Interviewer: Which surface does this nanobody cover on its target, a putative LexA family transcriptional regulator from an unclassified Caudoviricetes phage? Both chains are numbered sequentially, with no antibody numbering scheme.

The target is MQELTQSQQIVLDAIVLLWERQGYPPTQYEIAAETKKSPQATYFTIGILHKKGYIEKHKHKARSIRVMHTNGSENE

The starting binder is QVQLQESGGGLVQPGGSLRLSCTASESILKNNIMGWYRQISGKERELVARIGGSGITTDYSDSVKGRFTITRDNTKNTVYLQMNSLKRGDTAVYYCNALGIRRGELYRIWGQGTQVTVSS

Structure prediction before any mutation:
Amino acid sequence: MQELTQSQQIVLDAIVLLWERQGYPPTQYEIAAETKKSPQATYFTIGILHKKGYIEKHKHKARSIRVMHTNGSENE
Amino acid sequence: QVQLQESGGGLVQPGGSLRLSCTASESILKNNIMGWYRQISGKERELVARIGGSGITTDYSDSVKGRFTITRDNTKNTVYLQMNSLKRGDTAVYYCNALGIRRGELYRIWGQGTQVTVSS
Repeated sequence: MQELTQSQQIVLDAIVLLWERQGYPPTQYEIAAETKKSPQATYFTIGILHKKGYIEKHKHKARSIRVMHTNGSENE
Repeated sequence: QVQLQESGGGLVQPGGSLRLSCTASESILKNNIMGWYRQISGKERELVARIGGSGITTDYSDSVKGRFTITRDNTKNTVYLQMNSLKRGDTAVYYCNALGIRRGELYRIWGQGTQVTVSS
């Protein structure tokens, strides 16, 4: 399991909180607003979370960000 | 598989203090939102405090602001609730909770609860 930096963990926290509040995964703009960071920085961090295995995403699809595991394991 | 173990509950006089601890059996606390909920007899379980995996994002119910502090120590897989200036109305079973995502779905893990009783 790859470790997250504090900035990366803040973004993951925001994704989970927003998902819990609204009942579906947030957009990158909703995440940026929650963390008070630029959309560009947020997009970059989402890419890192994807590479580390915490989220799944599909380019060119709205609301395609899905957190797979908060603990870094796809298998439980 | 992952389990939460609460400790630190007990009897205390009004105005006293207690520190609750919640330790995860695995590193689940590292990336999850952790929190404390309580159930006052005759009421539904309610949020007390929660803290993000970053250790920075915190949220408190209005009834405990200024009196309770949530913290976490990821090196010990433990989250703490420091409860100061306790009132009789704080008497409840306190539950530790982890909020996360597994296989793309929200999930919660609950501890078994620890009794806090504020009485003279």

Designer: Mainly a helix face running from the target's Gln6 to Glu20, with acidic Asp13 and Glu20 flanking hydrophobic Val16 and Leu17, plus a loop around Met68. These structures and outcomes are all computed, with nothing measured. Each mutant is compared with the template, the best design so far.

Interviewer: True or false: with arginine in place of the binder's Lys30 and leucine in place of Arg102, predicted binding falls below the template's.

Designer: False; it is about the same. Position 30, in CDR1, loses its salt bridge to the target's Glu3, apparently at little cost. In CDR3, either side chain at 102 only grazes the target's Met68 and His69.

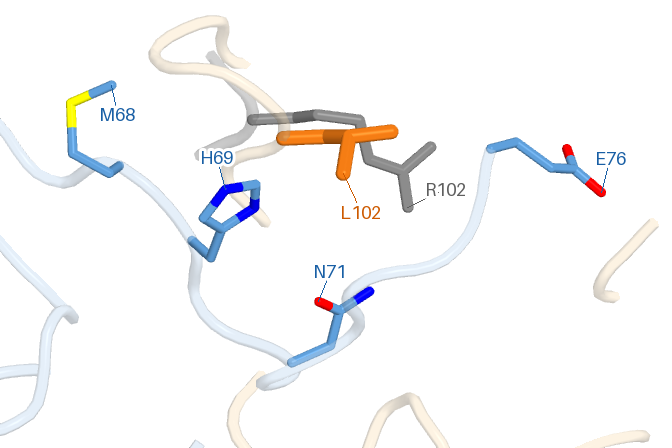
Leucine in place of Arg102 near Met68 and His69, with the old side chain gray, the new one orange and target residues blue. Throughout, dashed lines are the polar contacts of just the one model drawn; the description keeps to bonds found in a majority of the models.

Interviewer: Tell me what phenylalanine in place of Asn31, with histidine in place of CDR2's Gly52, does to predicted affinity.

Designer: It leaves it about unchanged, though the binder shifts. Phe31 gives up asparagine's hydrogen bonds to the target's Gln9 and Thr70. The binder's His52 and Asn32 now rest against the target's Asp13, which may compensate.

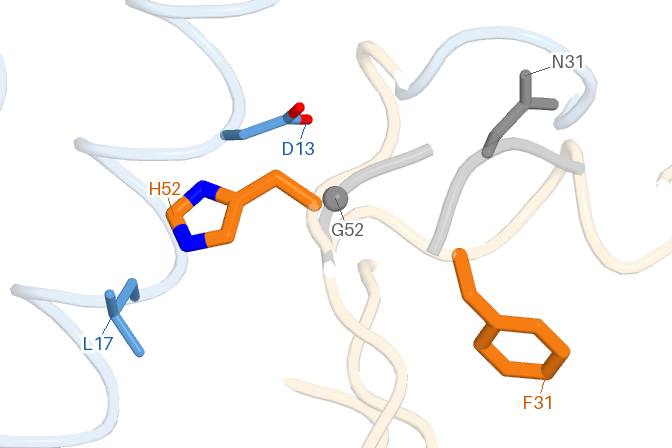
Phenylalanine at 31 and histidine at 52 with target Asp13 and Leu17, the old binder laid onto the new pose.

Interviewer: Up, down, or flat: modelled binding with lysine in place of Gly52?

Designer: Down. Glycine hardly reaches the target's Asp13, while lysine presses against it and Leu17 without forming a salt bridge. The binder's Arg50 loses its bridge to the target's Glu20, so the long side chain may disturb its neighbours.

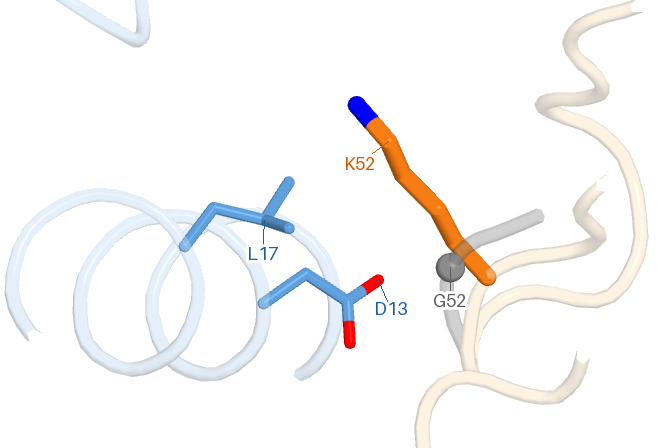
Lysine in place of Gly52, beside target Asp13 and Leu17.

Interviewer: True or false: proline in place of Ile33, with asparagine in place of Gly52, weakens predicted binding.

Designer: True, and the binder cannot be placed reliably, so the new contacts are unknown. Ile33 normally lies across the target's Asp13, Val16 and Leu17. Losing that cover could matter, but either mutation may be responsible.

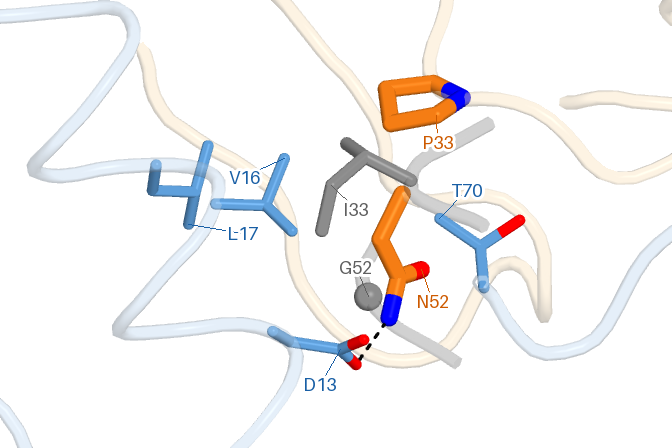
Proline at 33 and asparagine at 52, with target Asp13, Val16 and Leu17.

Interviewer: What does isoleucine in place of Arg102 do to computed affinity?

Designer: Very little. Isoleucine settles against the target's Ser73, while the binder's Asn31 loses a hydrogen bond to the target's Thr70. Arginine was making scant contact to begin with.

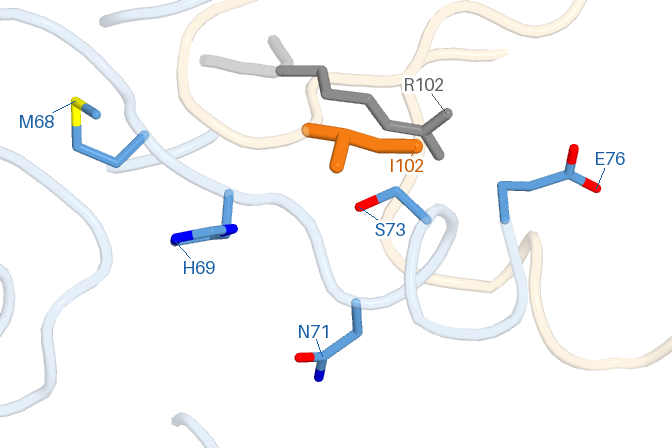
Isoleucine in place of Arg102, near target Met68, His69 and Ser73.

Interviewer: Up, down, or flat in the prediction: alanine in place of Gly53 and serine in place of Ile56?

Designer: Flat. Ala53 keeps the backbone hydrogen bond to the target's Asp13 and adds contact with Gln9. The smaller Ser56 largely lets go of the target's Gln6, but the binder's Ser54 gains a backbone hydrogen bond there. These changes may cancel.

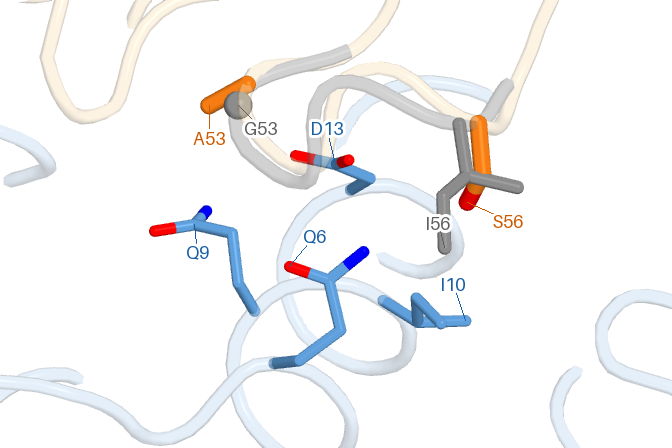
Alanine at 53 and serine at 56, with target Gln6, Gln9 and Asp13.

Interviewer: True or false: with histidine in place of Leu99 and phenylalanine in place of Arg103, both in CDR3, the binder is expected to bind less well.

Designer: False; about as well. His99 trades leucine's contact with the target's Val16 for a hydrogen bond to Glu20. Phe103 keeps the backbone pairing with the target's Met68 and engages His69, while CDR1 loses some contacts.

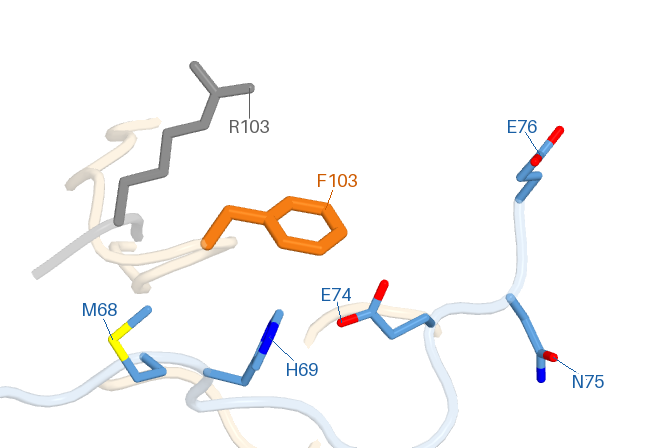
Phenylalanine in place of Arg103, near target Met68 and His69.

Interviewer: Tell me how leucine in place of Ile56 and threonine in place of Glu105 affect predicted affinity.

Designer: They leave it about level. Leucine, similar in size and character to isoleucine, also leans on the target's Gln6. Neither residue at 105 makes lasting contact here.

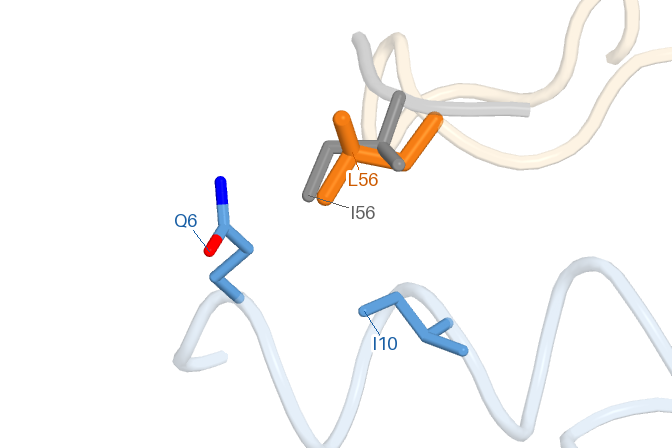
Leucine in place of Ile56, beside target Gln6 and Ile10.

Interviewer: Up, down, or flat: modelled binding with just phenylalanine in place of Arg103?

Designer: Flat. The ring lies against the target's His69 to no evident benefit. The hydrogen bond to the target's Met68 survives, as it joins backbone atoms that both residues supply.

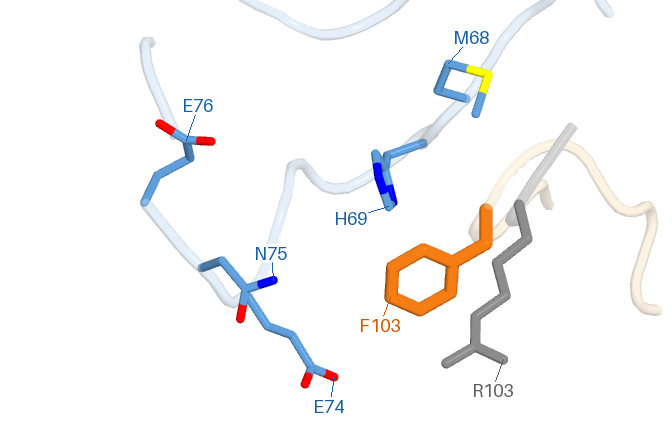
The single mutation of Arg103 to phenylalanine, with target Met68 and His69.

Interviewer: True or false: leucine alone in place of Arg102 lowers predicted binding.

Designer: False; it holds about steady. Leucine touches the target's Glu74 instead of skimming Met68 and His69. On this template, position 102 seems indifferent to losing its charge.

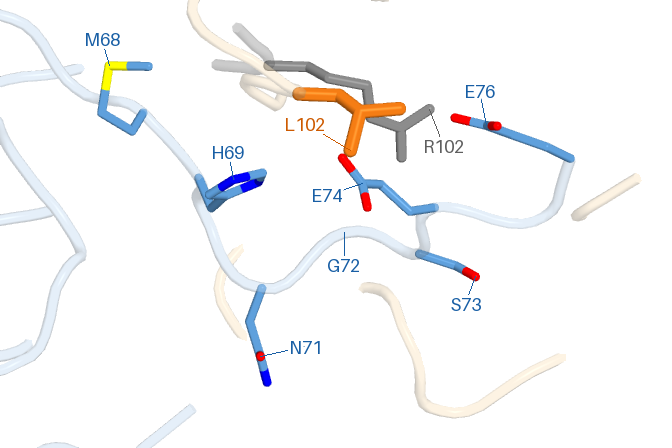
Leucine in place of Arg102, near target Met68, His69 and Glu74.

Interviewer: Tell me what leucine in place of Ile101 does to expected affinity.

Designer: It barely moves it. Isoleucine nestles among the target's Trp19, Val67, Met68 and Thr70. Leucine contacts Val16 and Val67 and keeps the backbone hydrogen bonds to Thr70, so this hydrophobic patch seems to accept either shape.

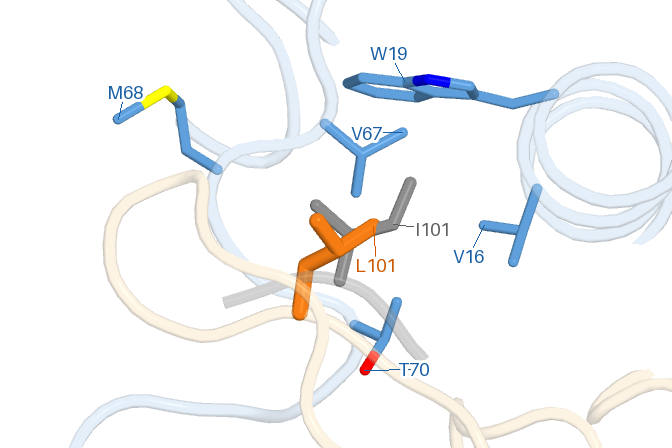
Leucine in place of Ile101, among target Val16, Trp19, Val67 and Thr70.

Interviewer: Up, down, or flat: predicted binding with arginine in place of both Lys30 and Tyr107?

Designer: Up, and this becomes the template. Arg30 keeps lysine's salt bridge to the target's Glu3. Tyr107, in CDR3, only brushes the target's Thr70, and Arg107 has no stable partner. These contacts don't explain the gain, and neither mutation can claim it alone.

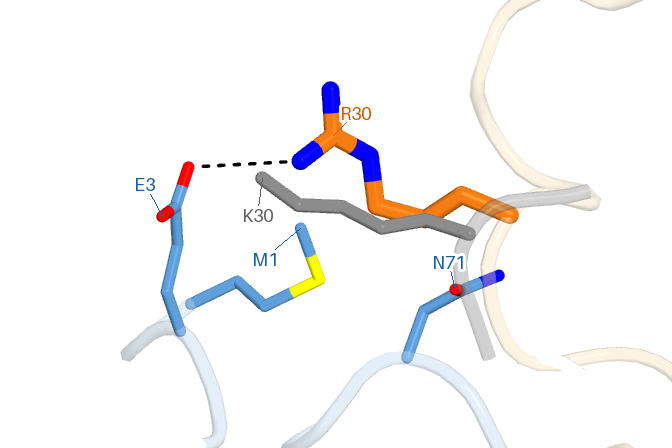
Arginine in place of Lys30, near target Met1 and Glu3.

Interviewer: True or false: with alanine in place of Leu29, leucine in place of Arg102 and tyrosine back in place of Arg107, modelled binding falls short of this template.

Designer: True, it is weaker. In this template Arg102 forms a salt bridge with the target's Glu74, which leucine cannot do. The binder's Arg30 also loses its bridge to the target's Glu3. Positions 29 and 107 have little contact either way, and the cause can't be pinned on one mutation.

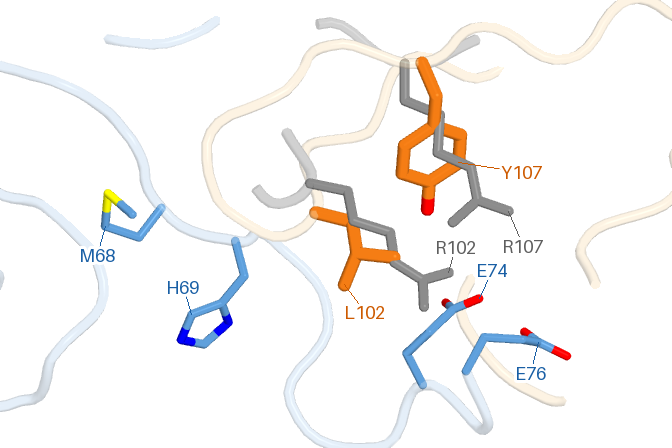
Leucine at 102 and tyrosine at 107, with target Met68, His69 and Glu74.

Interviewer: What happens to predicted affinity with arginine in place of Ile28, serine in place of Leu99 and asparagine in place of Gly100?

Designer: It drops sharply, and the binder repositions. Arg28 gains a salt bridge to the target's Glu74. Ser99 hydrogen-bonds to the target's Glu20 but leaves Val16, and Asn100 only skims His69. Histidine at 99 made a similar trade without an overall penalty, so lost glycine flexibility or serine's small size may be involved.

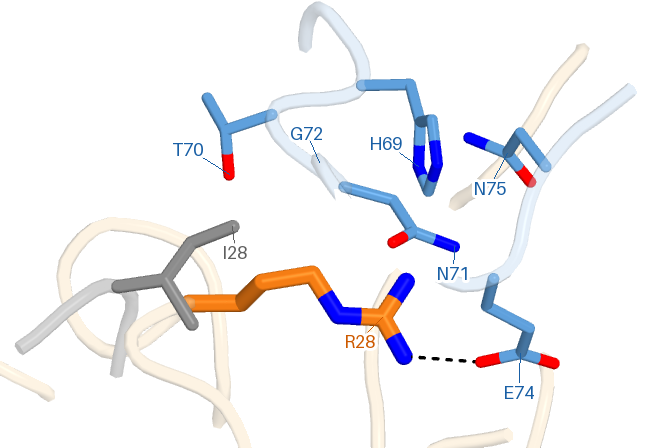
Arginine in place of Ile28, near target Asn71 and Glu74.

Interviewer: Up, down, or flat: computed binding with valine in place of Leu29?

Designer: Up, so it is carried forward. Leucine just reaches the target's Asn71, and valine has no regular contact. The effect is probably indirect, through CDR1 resettling: the binder's Asn31 gains hydrogen bonds to the target's Gln9, although CDR1 contacts with Glu3 and Thr70 are lost.

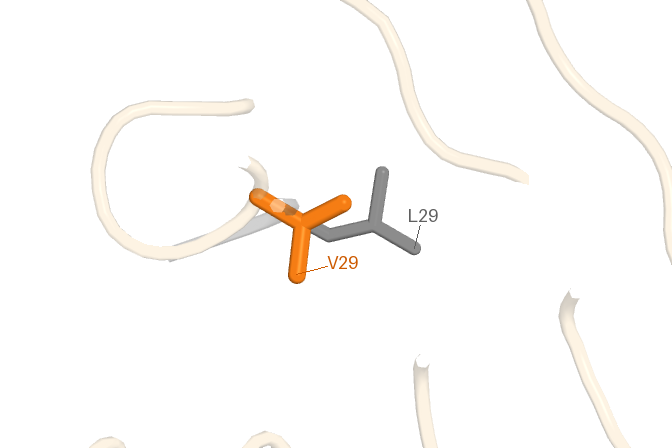
Valine in place of Leu29, with no target residue close enough to be drawn.

Interviewer: True or false: tyrosine in place of Ser54, tryptophan in place of Ile101 and leucine in place of Glu105 reduce predicted binding.

Designer: True, by a wide margin, and the pose changes. Tyr54 loses serine's hydrogen bonds to the target's Asp13, a plausible cause, though not isolated here. Trp101 spreads beyond the target's Val16 and Trp19 onto the loop, and Leu105 stays clear. More contact need not mean a better fit.

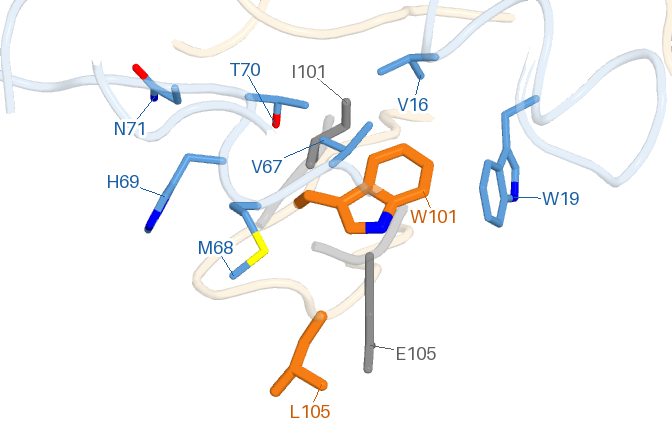
Tryptophan at 101 and leucine at 105, with target Val16, Trp19, Val67 and His69.

Interviewer: Tell me what tryptophan in place of Asn32, isoleucine in place of Thr58 and glycine in place of Arg103 do to modelled affinity.

Designer: They raise it, and all three join the template. Positions 32 and 58 have no persistent target contact before or after, and 103 merely goes from grazing the target's Glu56 to grazing Met68. The binder's Ser54 gains a backbone hydrogen bond to the target's Gln6. Altered loop shape may help, but the contacts single out no mutation.

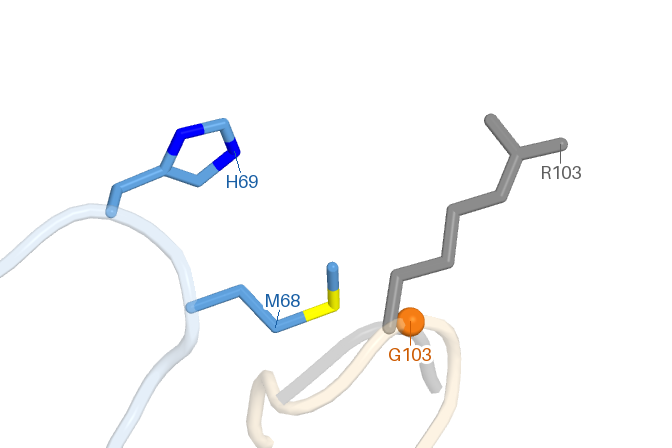
Glycine in place of Arg103, near target Met68 and His69.

Interviewer: Up, down, or flat: expected binding with glutamate in place of Gly52?

Designer: Down. Glutamate pushes against the target's Leu17 and puts a negative charge beside Asp13. As with lysine, the binder's Arg50 loses its bridge to the target's Glu20. Both charges fare poorly, which suggests crowding, and histidine's earlier neutral result came with a second mutation and a shifted pose.

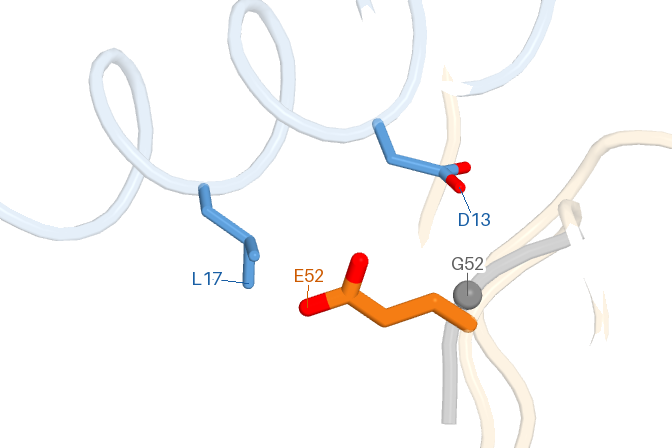
Glutamate in place of Gly52, beside target Asp13 and Leu17.

Interviewer: True or false: with proline in place of Ser54, the binder is predicted to bind less well than the template.

Designer: True, far less well. Serine hydrogen-bonds to the target's Gln6 and Asp13 and contacts Gln9 and Ile10. Proline, lacking both a hydroxyl and a backbone NH, keeps only the Gln9 contact, and the binder shifts. As with tyrosine, the lost Asp13 bonds probably matter.

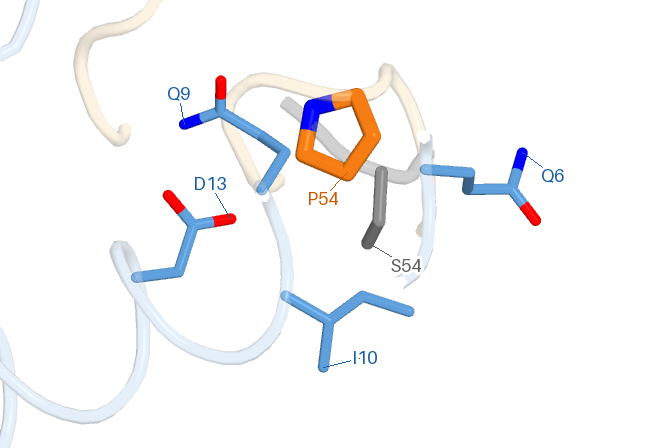
Proline in place of Ser54, with target Gln6, Gln9, Ile10 and Asp13.

Interviewer: Which design comes out best overall?

Designer: The one carrying Val29, Arg30, Trp32, Ile58, Gly103 and Arg107. It is predicted to bind far better than the start, with a confidently modelled interface.

Its sequence is QVQLQESGGGLVQPGGSLRLSCTASESIVRNWIMGWYRQISGKERELVARIGGSGITIDYSDSVKGRFTITRDNTKNTVYLQMNSLKRGDTAVYYCNALGIRGGELRRIWGQGTQVTVSS

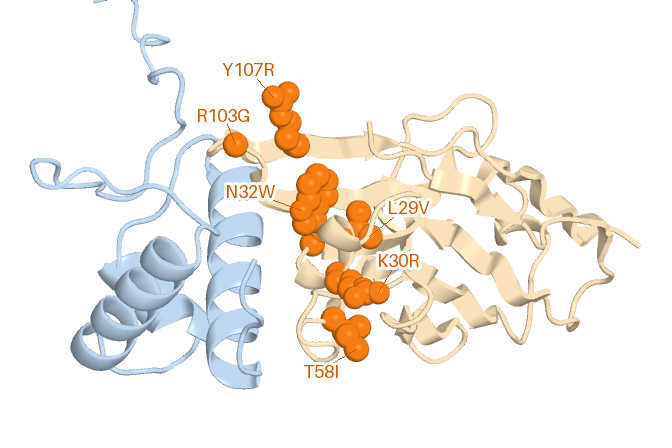
The final complex, with the target pale blue, the binder pale orange and side chains that differ from the start as orange spheres.

Interviewer: So what does this target want from a binder?

Designer: The predictions favor small or polar CDR2 residues around the target's Asp13, with hydrogen bonds from Gly53, Thr57 and especially Ser54. They favor hydrophobic side chains at binder positions 33, 99, 101 and 106, covering the target's Val16, Leu17 and Trp19, though 99 tolerates histidine in one combination. The binder's Arg50 and Arg108 pair with the target's Glu20, Asn31 hydrogen-bonds to Gln9, and Gly104 and Glu105 hold Met68 and His69.

They disfavor long charged side chains at 52 and proline at 54, and less certainly tyrosine at 54 or proline at 33. The predicted gains come from positions with little direct contact, apart from a conservative swap at 30, so the pattern is to preserve the central contacts and vary the residues around them.